Researcher: The target is a DUF1858 domain-containing protein from Bacillota, possibly just one domain of it, and the binder is a nanobody.

Target sequence: MSKVLKLNESILELVTRHPEAVDIMAGLGFHDITKPGMLQTAGRFMTLSKGMKLKRIELETVRLAFEQHGFGIIE

Starting nanobody: QVQLVESGGGLVQAGGSLRLSCAASGRTSSILFMGWFRQAPGKERESVAAIRWNGDASHYADSVKGRFTISRDNSKNTVYLQMNSLKPEDTAVYYCAAVAFRDDGDSAADLYWGQGTQVTVSS

Predicted complex (target, then binder):
């Protein structure tokens, strides 16, 4: 029923279950996932936890954005 | 910039095998992931397989799992797709793709595509 974000699941899995996550991630600075083919290549291996480290985005920032859209967070 | 050249496509009977190769050139040290896509006439391009460039992790579409194997040879900057037990529905143009960092972007990446190689599986 509720939308759940696992920080260690692949970005492809997250977006497949919840397509709206793409826009949320783009708004947080994860713009590359909108490029054609990126989800099906990099997104199979990348996770939000890895992306946060790479882009130096704080967990609280990610948490607030996703919670505003009805997600519960599992670390 | 990364440039990709596919080879190994052709005509094969159902049940047969083909091995595709994709040679990368240019800024190959920036490659993070590589993969294979395919596009049949009248259909959207679909992901077939992907591999992490510096590691053993790979992923496959359900329709090819158990029949196709992606692999790499970093010394030759080449990724391979071994296609076994081919079916007529595998007929498509197969494209190689690479995800690589842009030199001038902070953690920005681009996707680079080859021109494709035709695979035709006859009954």
């Amino acid at each position: 029923m509720s939308k759940v974000l696992k920080l260690n699941e692949s970005i492809l899995e997250l977006v497949t279950r919840h397509p709206e996550a793409v826009d949320i991630m783009a708004g947080l600075g994860f713009h590359d996932i909108t490029k054609p083919g990126m989800l099906q290549t990099a997104g199979r291996f990348m996770t939000l936890s890895k992306g946060m480290k790479l882009k130096r985005i704080e967990l609280e920032t990610v948490r607030l954005a996703f919670e505003q859209h009805g997600f519960g967070i599992i670390e | 910039q990364v440039q990709l050249v596919e080879s190994g496509g052709g005509l094969v009977q159902a049940g047969g095998s083909l091995r595709l190769s994709c040679a990368a050139s240019g800024r190959t040290s920036s490659i993070l992931f590589m993969g294979w896509f395919r596009q049949a006439p009248g259909k959207e391009r679909e992901s077939v397989a992907a591999i992490r460039w510096n590691g053993d992790a790979s992923h496959y579409a359900d329709s090819v799992k158990g029949r196709f194997t992606i692999s790499r040879d970093n010394s030759k900057n080449t990724v391979y797709l071994q296609m076994n037990s081919l079916k007529p529905e595998d007929t498509a143009v197969y494209y190689c793709a690479a995800v690589a960092f842009r030199d001038d972007g902070d953690s920005a990446a681009d996707l680079y595509w080859g021109q494709g190689t035709q695979v035709t599986v006859s009954s």

Where does the nanobody sit?

Modeller: It covers helices and loops that include the target's D32, K35, M38, F45 and L54, using all three CDRs and some framework. Numbering is sequential along each chain, with no antibody scheme. Every structure and effect here is computed, and nothing rests on binding measurements.

Researcher: The binder's F33, in CDR1, packs against target A42, F45 and M46. Could F33W weaken the interaction?

Modeller: Yes, it likely weakens it greatly. The variant has no reliable predicted pose, so its contacts are unknown. Tryptophan's double ring may be too large for this space.

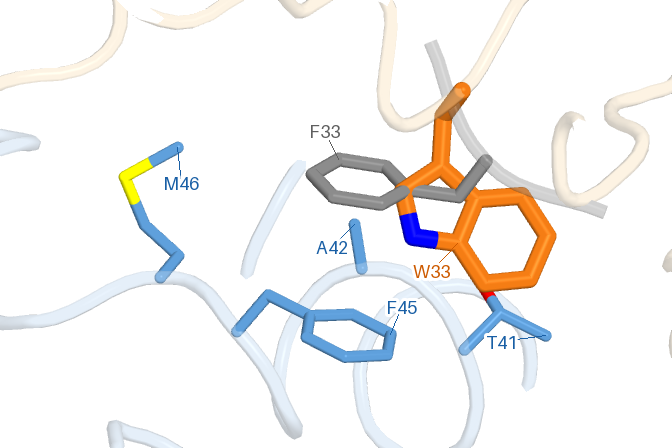
F33W with target T41, A42, F45 and M46, showing the old side chain in gray, the new one in orange and target residues in blue. Throughout, dashed lines are the polar contacts of just the one model drawn; the text goes by what most predictions agree on, which may be fewer bonds.

Researcher: In CDR2, A57 rests on target F45. Does A57M make a worse binder than the starting design?

Modeller: Yes, it is predicted to bind far worse, again without a trustworthy pose. Methionine is hydrophobic, but there is probably little room beyond alanine's methyl group.

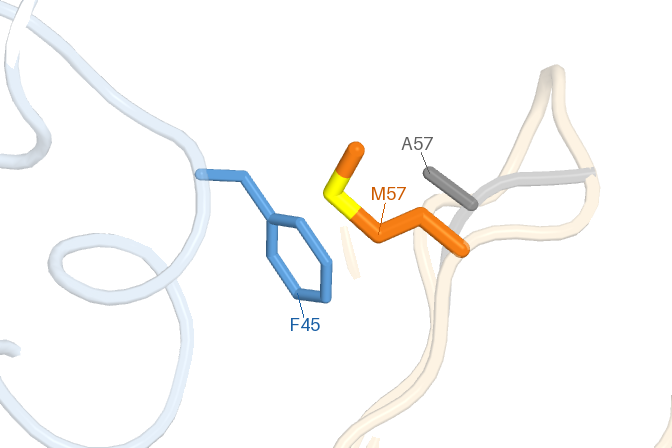
A57M beside target F45.

Researcher: The backbone of A109, in CDR3, hydrogen-bonds to target D32 and K35. Is binding preserved, improved or reduced following A109L?

Modeller: Improved, in the prediction, so this becomes the working design. Leucine keeps those bonds and packs against D32. The binder's L111 also gains contact with target M38, while its H59 loses a hydrogen bond to the backbone of target R44. The added packing plausibly outweighs that loss.

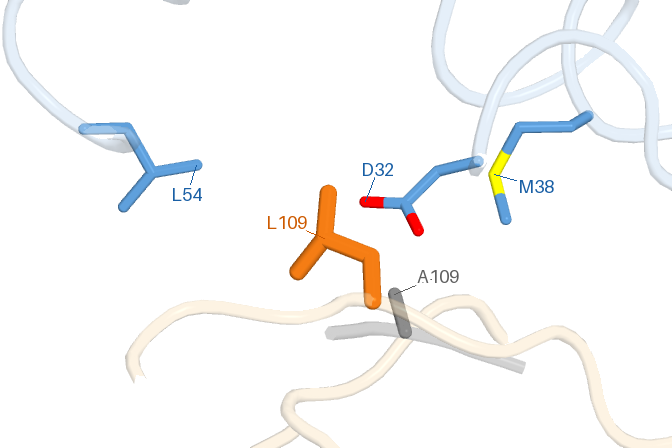
A109L with target D32, M38 and L54.

Researcher: A50, in CDR2, also lies against target F45. What happens when the binder carries A50R?

Modeller: Binding probably deteriorates sharply, and no dependable pose emerges. A long, charged side chain likely fits poorly in a snug nonpolar spot, and target R44 nearby could repel it.

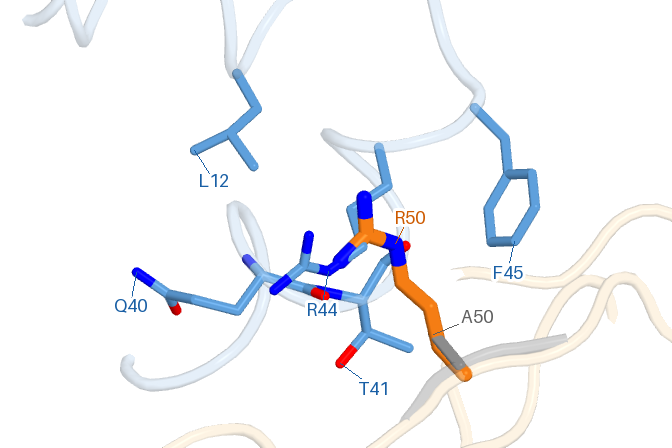
A50R laid onto the earlier design's pose, with target L12, Q40, T41, R44 and F45.

Researcher: L111, in CDR3, packs against target G37 and M38. True or false: the L111A variant would outperform the working design.

Modeller: False, it is expected to fall far behind, and it cannot be placed confidently on the target. Target glycine has no side chain, so leucine can nestle close to the backbone there; alanine probably leaves a gap.

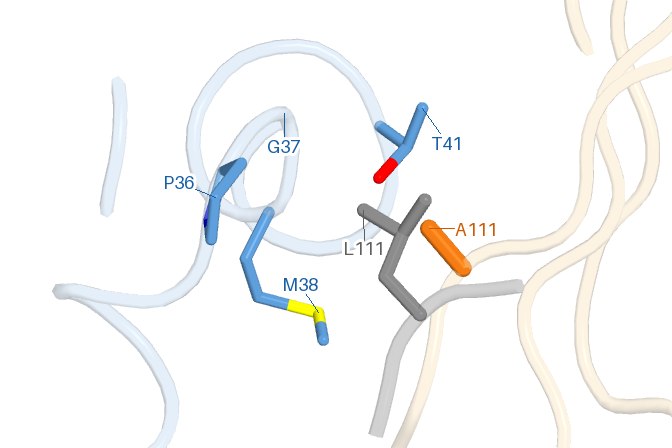
L111A with target P36, G37, M38 and T41.

Researcher: S107, in CDR3, touches target L54 and hydrogen-bonds to its backbone, while its own backbone bonds to target K55. Could S107N weaken the interaction?

Modeller: Unlikely; it should stay similar, and serine stays. Asparagine keeps both interactions with L54 but loses the bond to K55. One small polar side chain seems able to stand in for the other.

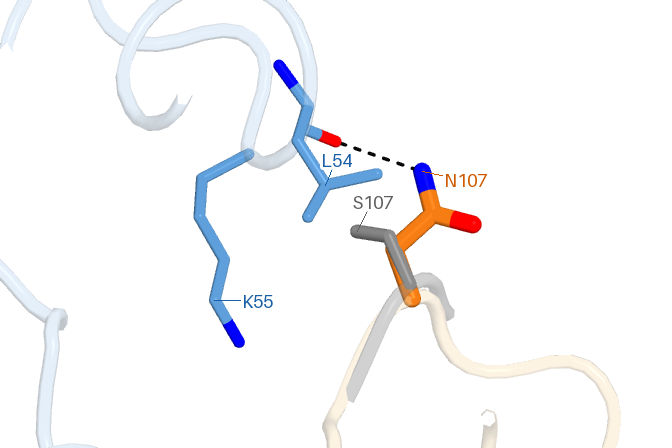
S107N with target L54 and K55.

Researcher: Back to the binder's F33, against target A42, F45 and M46. Is the F33V variant a worse binder than the working design?

Modeller: No, its predicted binding is about the same, and the substitution is not kept. Valine touches target T41 and F45, giving up A42 and M46. The binder's F37 picks up T41 as its V99 lets go. This repacking may compensate for the missing ring.

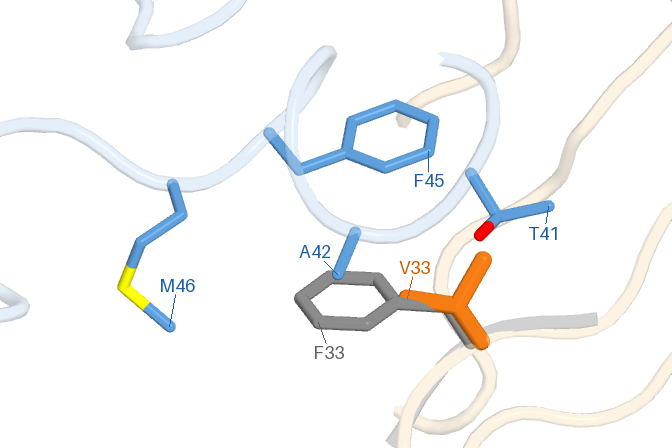
F33V with target T41, A42, F45 and M46.

Researcher: With that same phenylalanine as the starting point, is binding preserved, improved or reduced following F33L?

Modeller: Greatly reduced, according to the prediction. Leucine reaches target T41, A42 and F45, and T41 again switches from the binder's V99 to its F37. These contacts don't explain why leucine fares so much worse than valine.

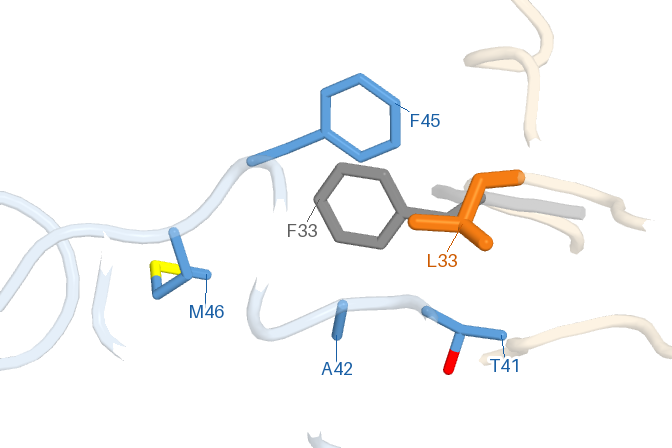
F33L with target T41, A42, F45 and M46.

Researcher: F101, in CDR3, packs against target L54. What happens with F101L?

Modeller: Binding probably stays level, so the working design is unchanged. Leucine only grazes L54, which suggests that the ring's contact contributes little here.

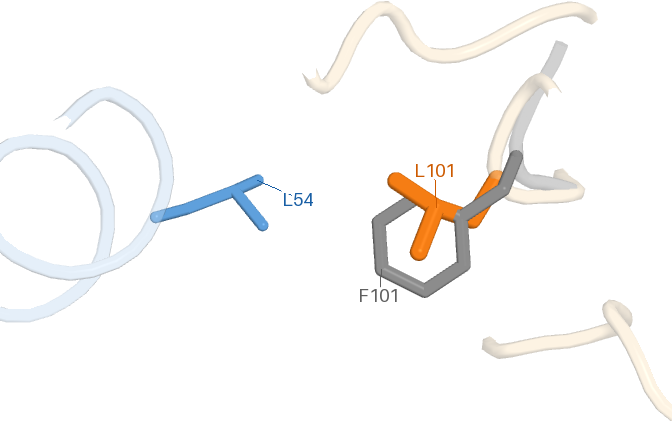
F101L beside target L54.

Researcher: D110, in CDR3, forms a salt bridge with target K35. True or false: D110N would outperform the working design.

Modeller: False, the two are predicted to tie, and aspartate stays. Asparagine hydrogen-bonds to K35 instead. The binder's S107 gains contact with target K55, and its L111 loses target M38. A neutral polar partner appears sufficient for this lysine.

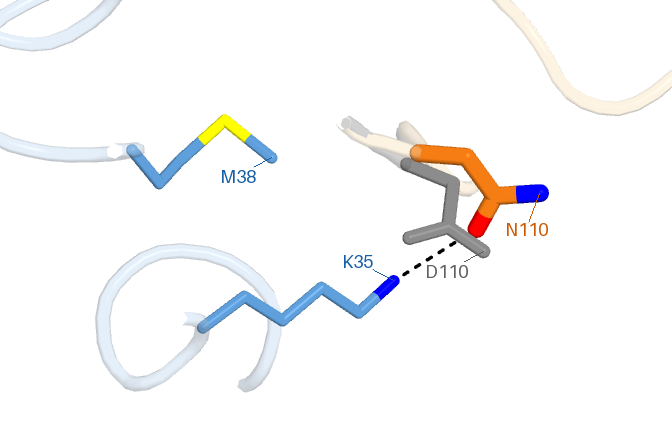
D110N with target K35 and M38.

Researcher: In CDR3, D106 has no lasting target contact, and A108 just brushes target D32 and K55. Could D106S/A108N weaken the interaction?

Modeller: Unlikely; it should strengthen it, and both substitutions enter the working design. N108 hydrogen-bonds to K55, while S106 makes no steady contact. The new bond is a plausible cause, but removing a charge could also affect the loop, and neither substitution is assessed alone.

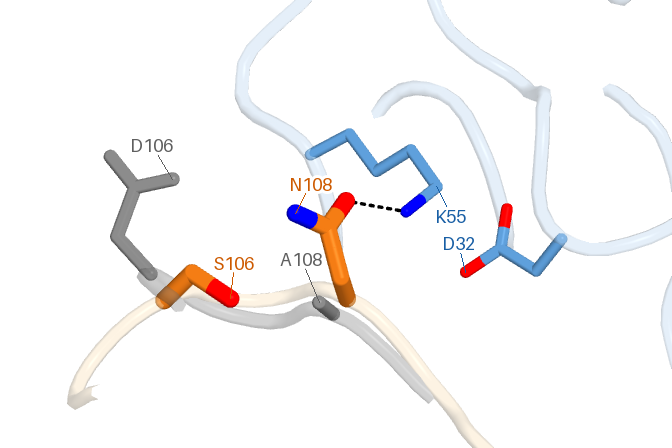
D106S/A108N with target D32 and K55.

Researcher: S58, in CDR2, lightly touches target F45. Does S58N make a worse binder than the working design?

Modeller: No, it is expected to bind about equally, and is not carried forward. Asparagine also just skims F45, and the binder's R52 loses its packing there. Position 58 seems peripheral.

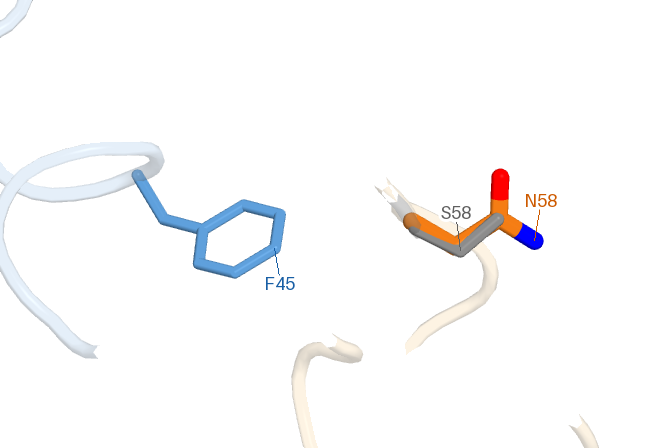
S58N beside target F45.

Researcher: F33 still contacts target A42, F45 and M46, and H59, in CDR2, lies against target R44 and F45. Is binding preserved, improved or reduced following F33V/H59V?

Modeller: Predicted binding is reduced. V33 touches target T41 and F45, with the same repacking as before, and V59 retains both of histidine's partners. F33V alone is neutral in an earlier design, so suspicion falls on H59V, but the combination or the altered CDR3 could be responsible.

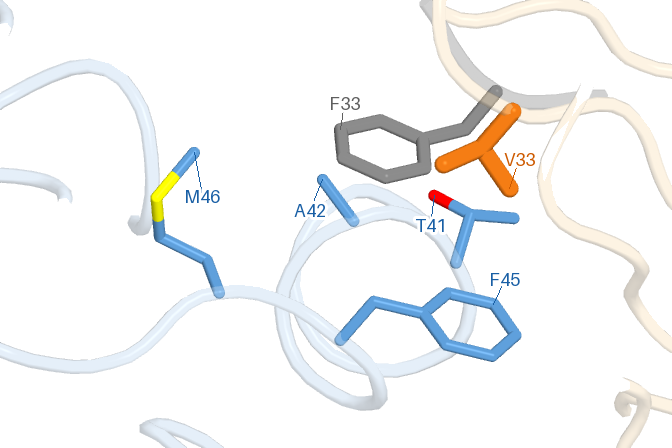
F33V from the F33V/H59V variant, with target T41, A42, F45 and M46.

Researcher: S107 now packs against target L54 and K55, with its backbone bonded to K55. What happens with S107G?

Modeller: Binding probably improves, and glycine joins the working design. The packing disappears, but the backbone bond to K55 remains. Glycine allows backbone angles that serine and asparagine disfavor, so the loop may settle more comfortably.

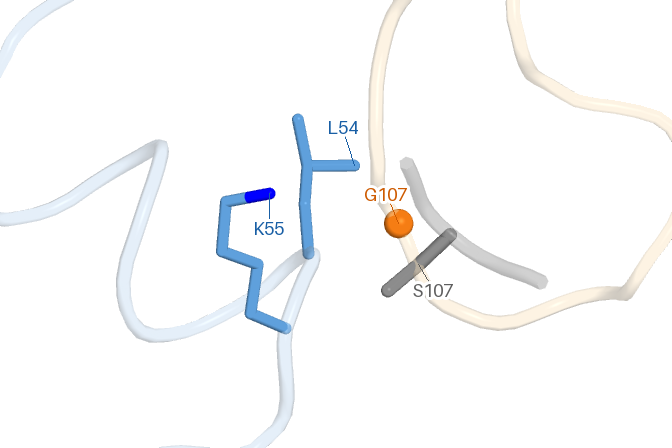
S107G with target L54 and K55.

Researcher: In this working design, F101 still rests on target L54. True or false: F101L would outperform it.

Modeller: True, it is predicted to do so, and leucine is kept. It again makes only glancing contact with L54, so the contacts don't explain the gain. The same substitution is neutral before positions 106 to 108 change, suggesting that its value depends on the surrounding loop.

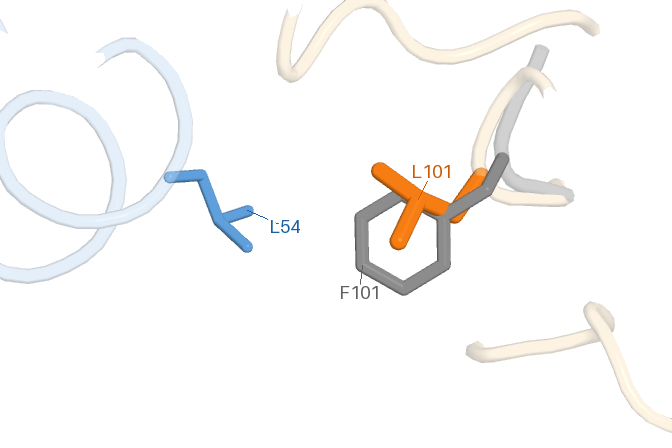
F101L with target L54.

Researcher: F33 remains against target A42, F45 and M46. Could F33P weaken the interaction?

Modeller: Yes, it likely weakens it, so phenylalanine stays. Proline touches target T41, A42 and F45 but misses M46. Valine misses M46 too without penalty on its own, so proline's rigid backbone and missing amide hydrogen may matter more.

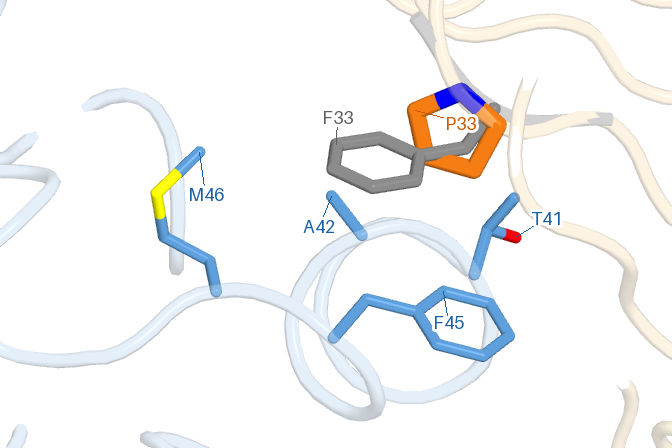
F33P with target T41, A42, F45 and M46.

Researcher: Which design is best overall?

Modeller: The one carrying F101L/D106S/S107G/A108N/A109L, all in CDR3. It is predicted to bind far better than the start, with a confidently modelled interface.

Final nanobody: QVQLVESGGGLVQAGGSLRLSCAASGRTSSILFMGWFRQAPGKERESVAAIRWNGDASHYADSVKGRFTISRDNSKNTVYLQMNSLKPEDTAVYYCAAVALRDDGSGNLDLYWGQGTQVTVSS

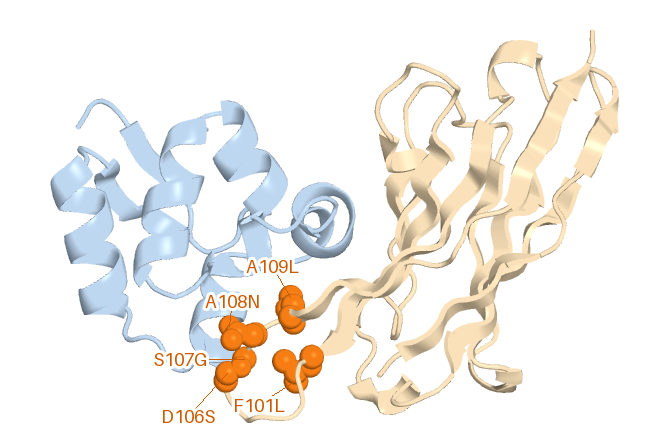
The whole final complex, with the target in pale blue, the binder in pale orange and side chains that differ from the start as orange spheres.

Researcher: What does this target want from a binder?

Modeller: The predictions favor close nonpolar packing around target F45, with small side chains at binder positions 50 and 57 and phenylalanine at 33, where valine alone is tolerated. Histidine is the safer choice at 59. They also favor L111 against target G37 and M38, with L109 packing on M38 and bonding through its backbone to target D32 and K35.

Target K35 accepts aspartate or asparagine at binder position 110. Near target K55, the favored loop has S106, a flexible G107 and a hydrogen-bonding N108, and in that setting leucine is preferred at 101.

The predictions argue against long side chains at binder positions 50 and 57, trimming L111 to alanine, pairing valines at 33 and 59, and placing tryptophan, leucine or proline at 33.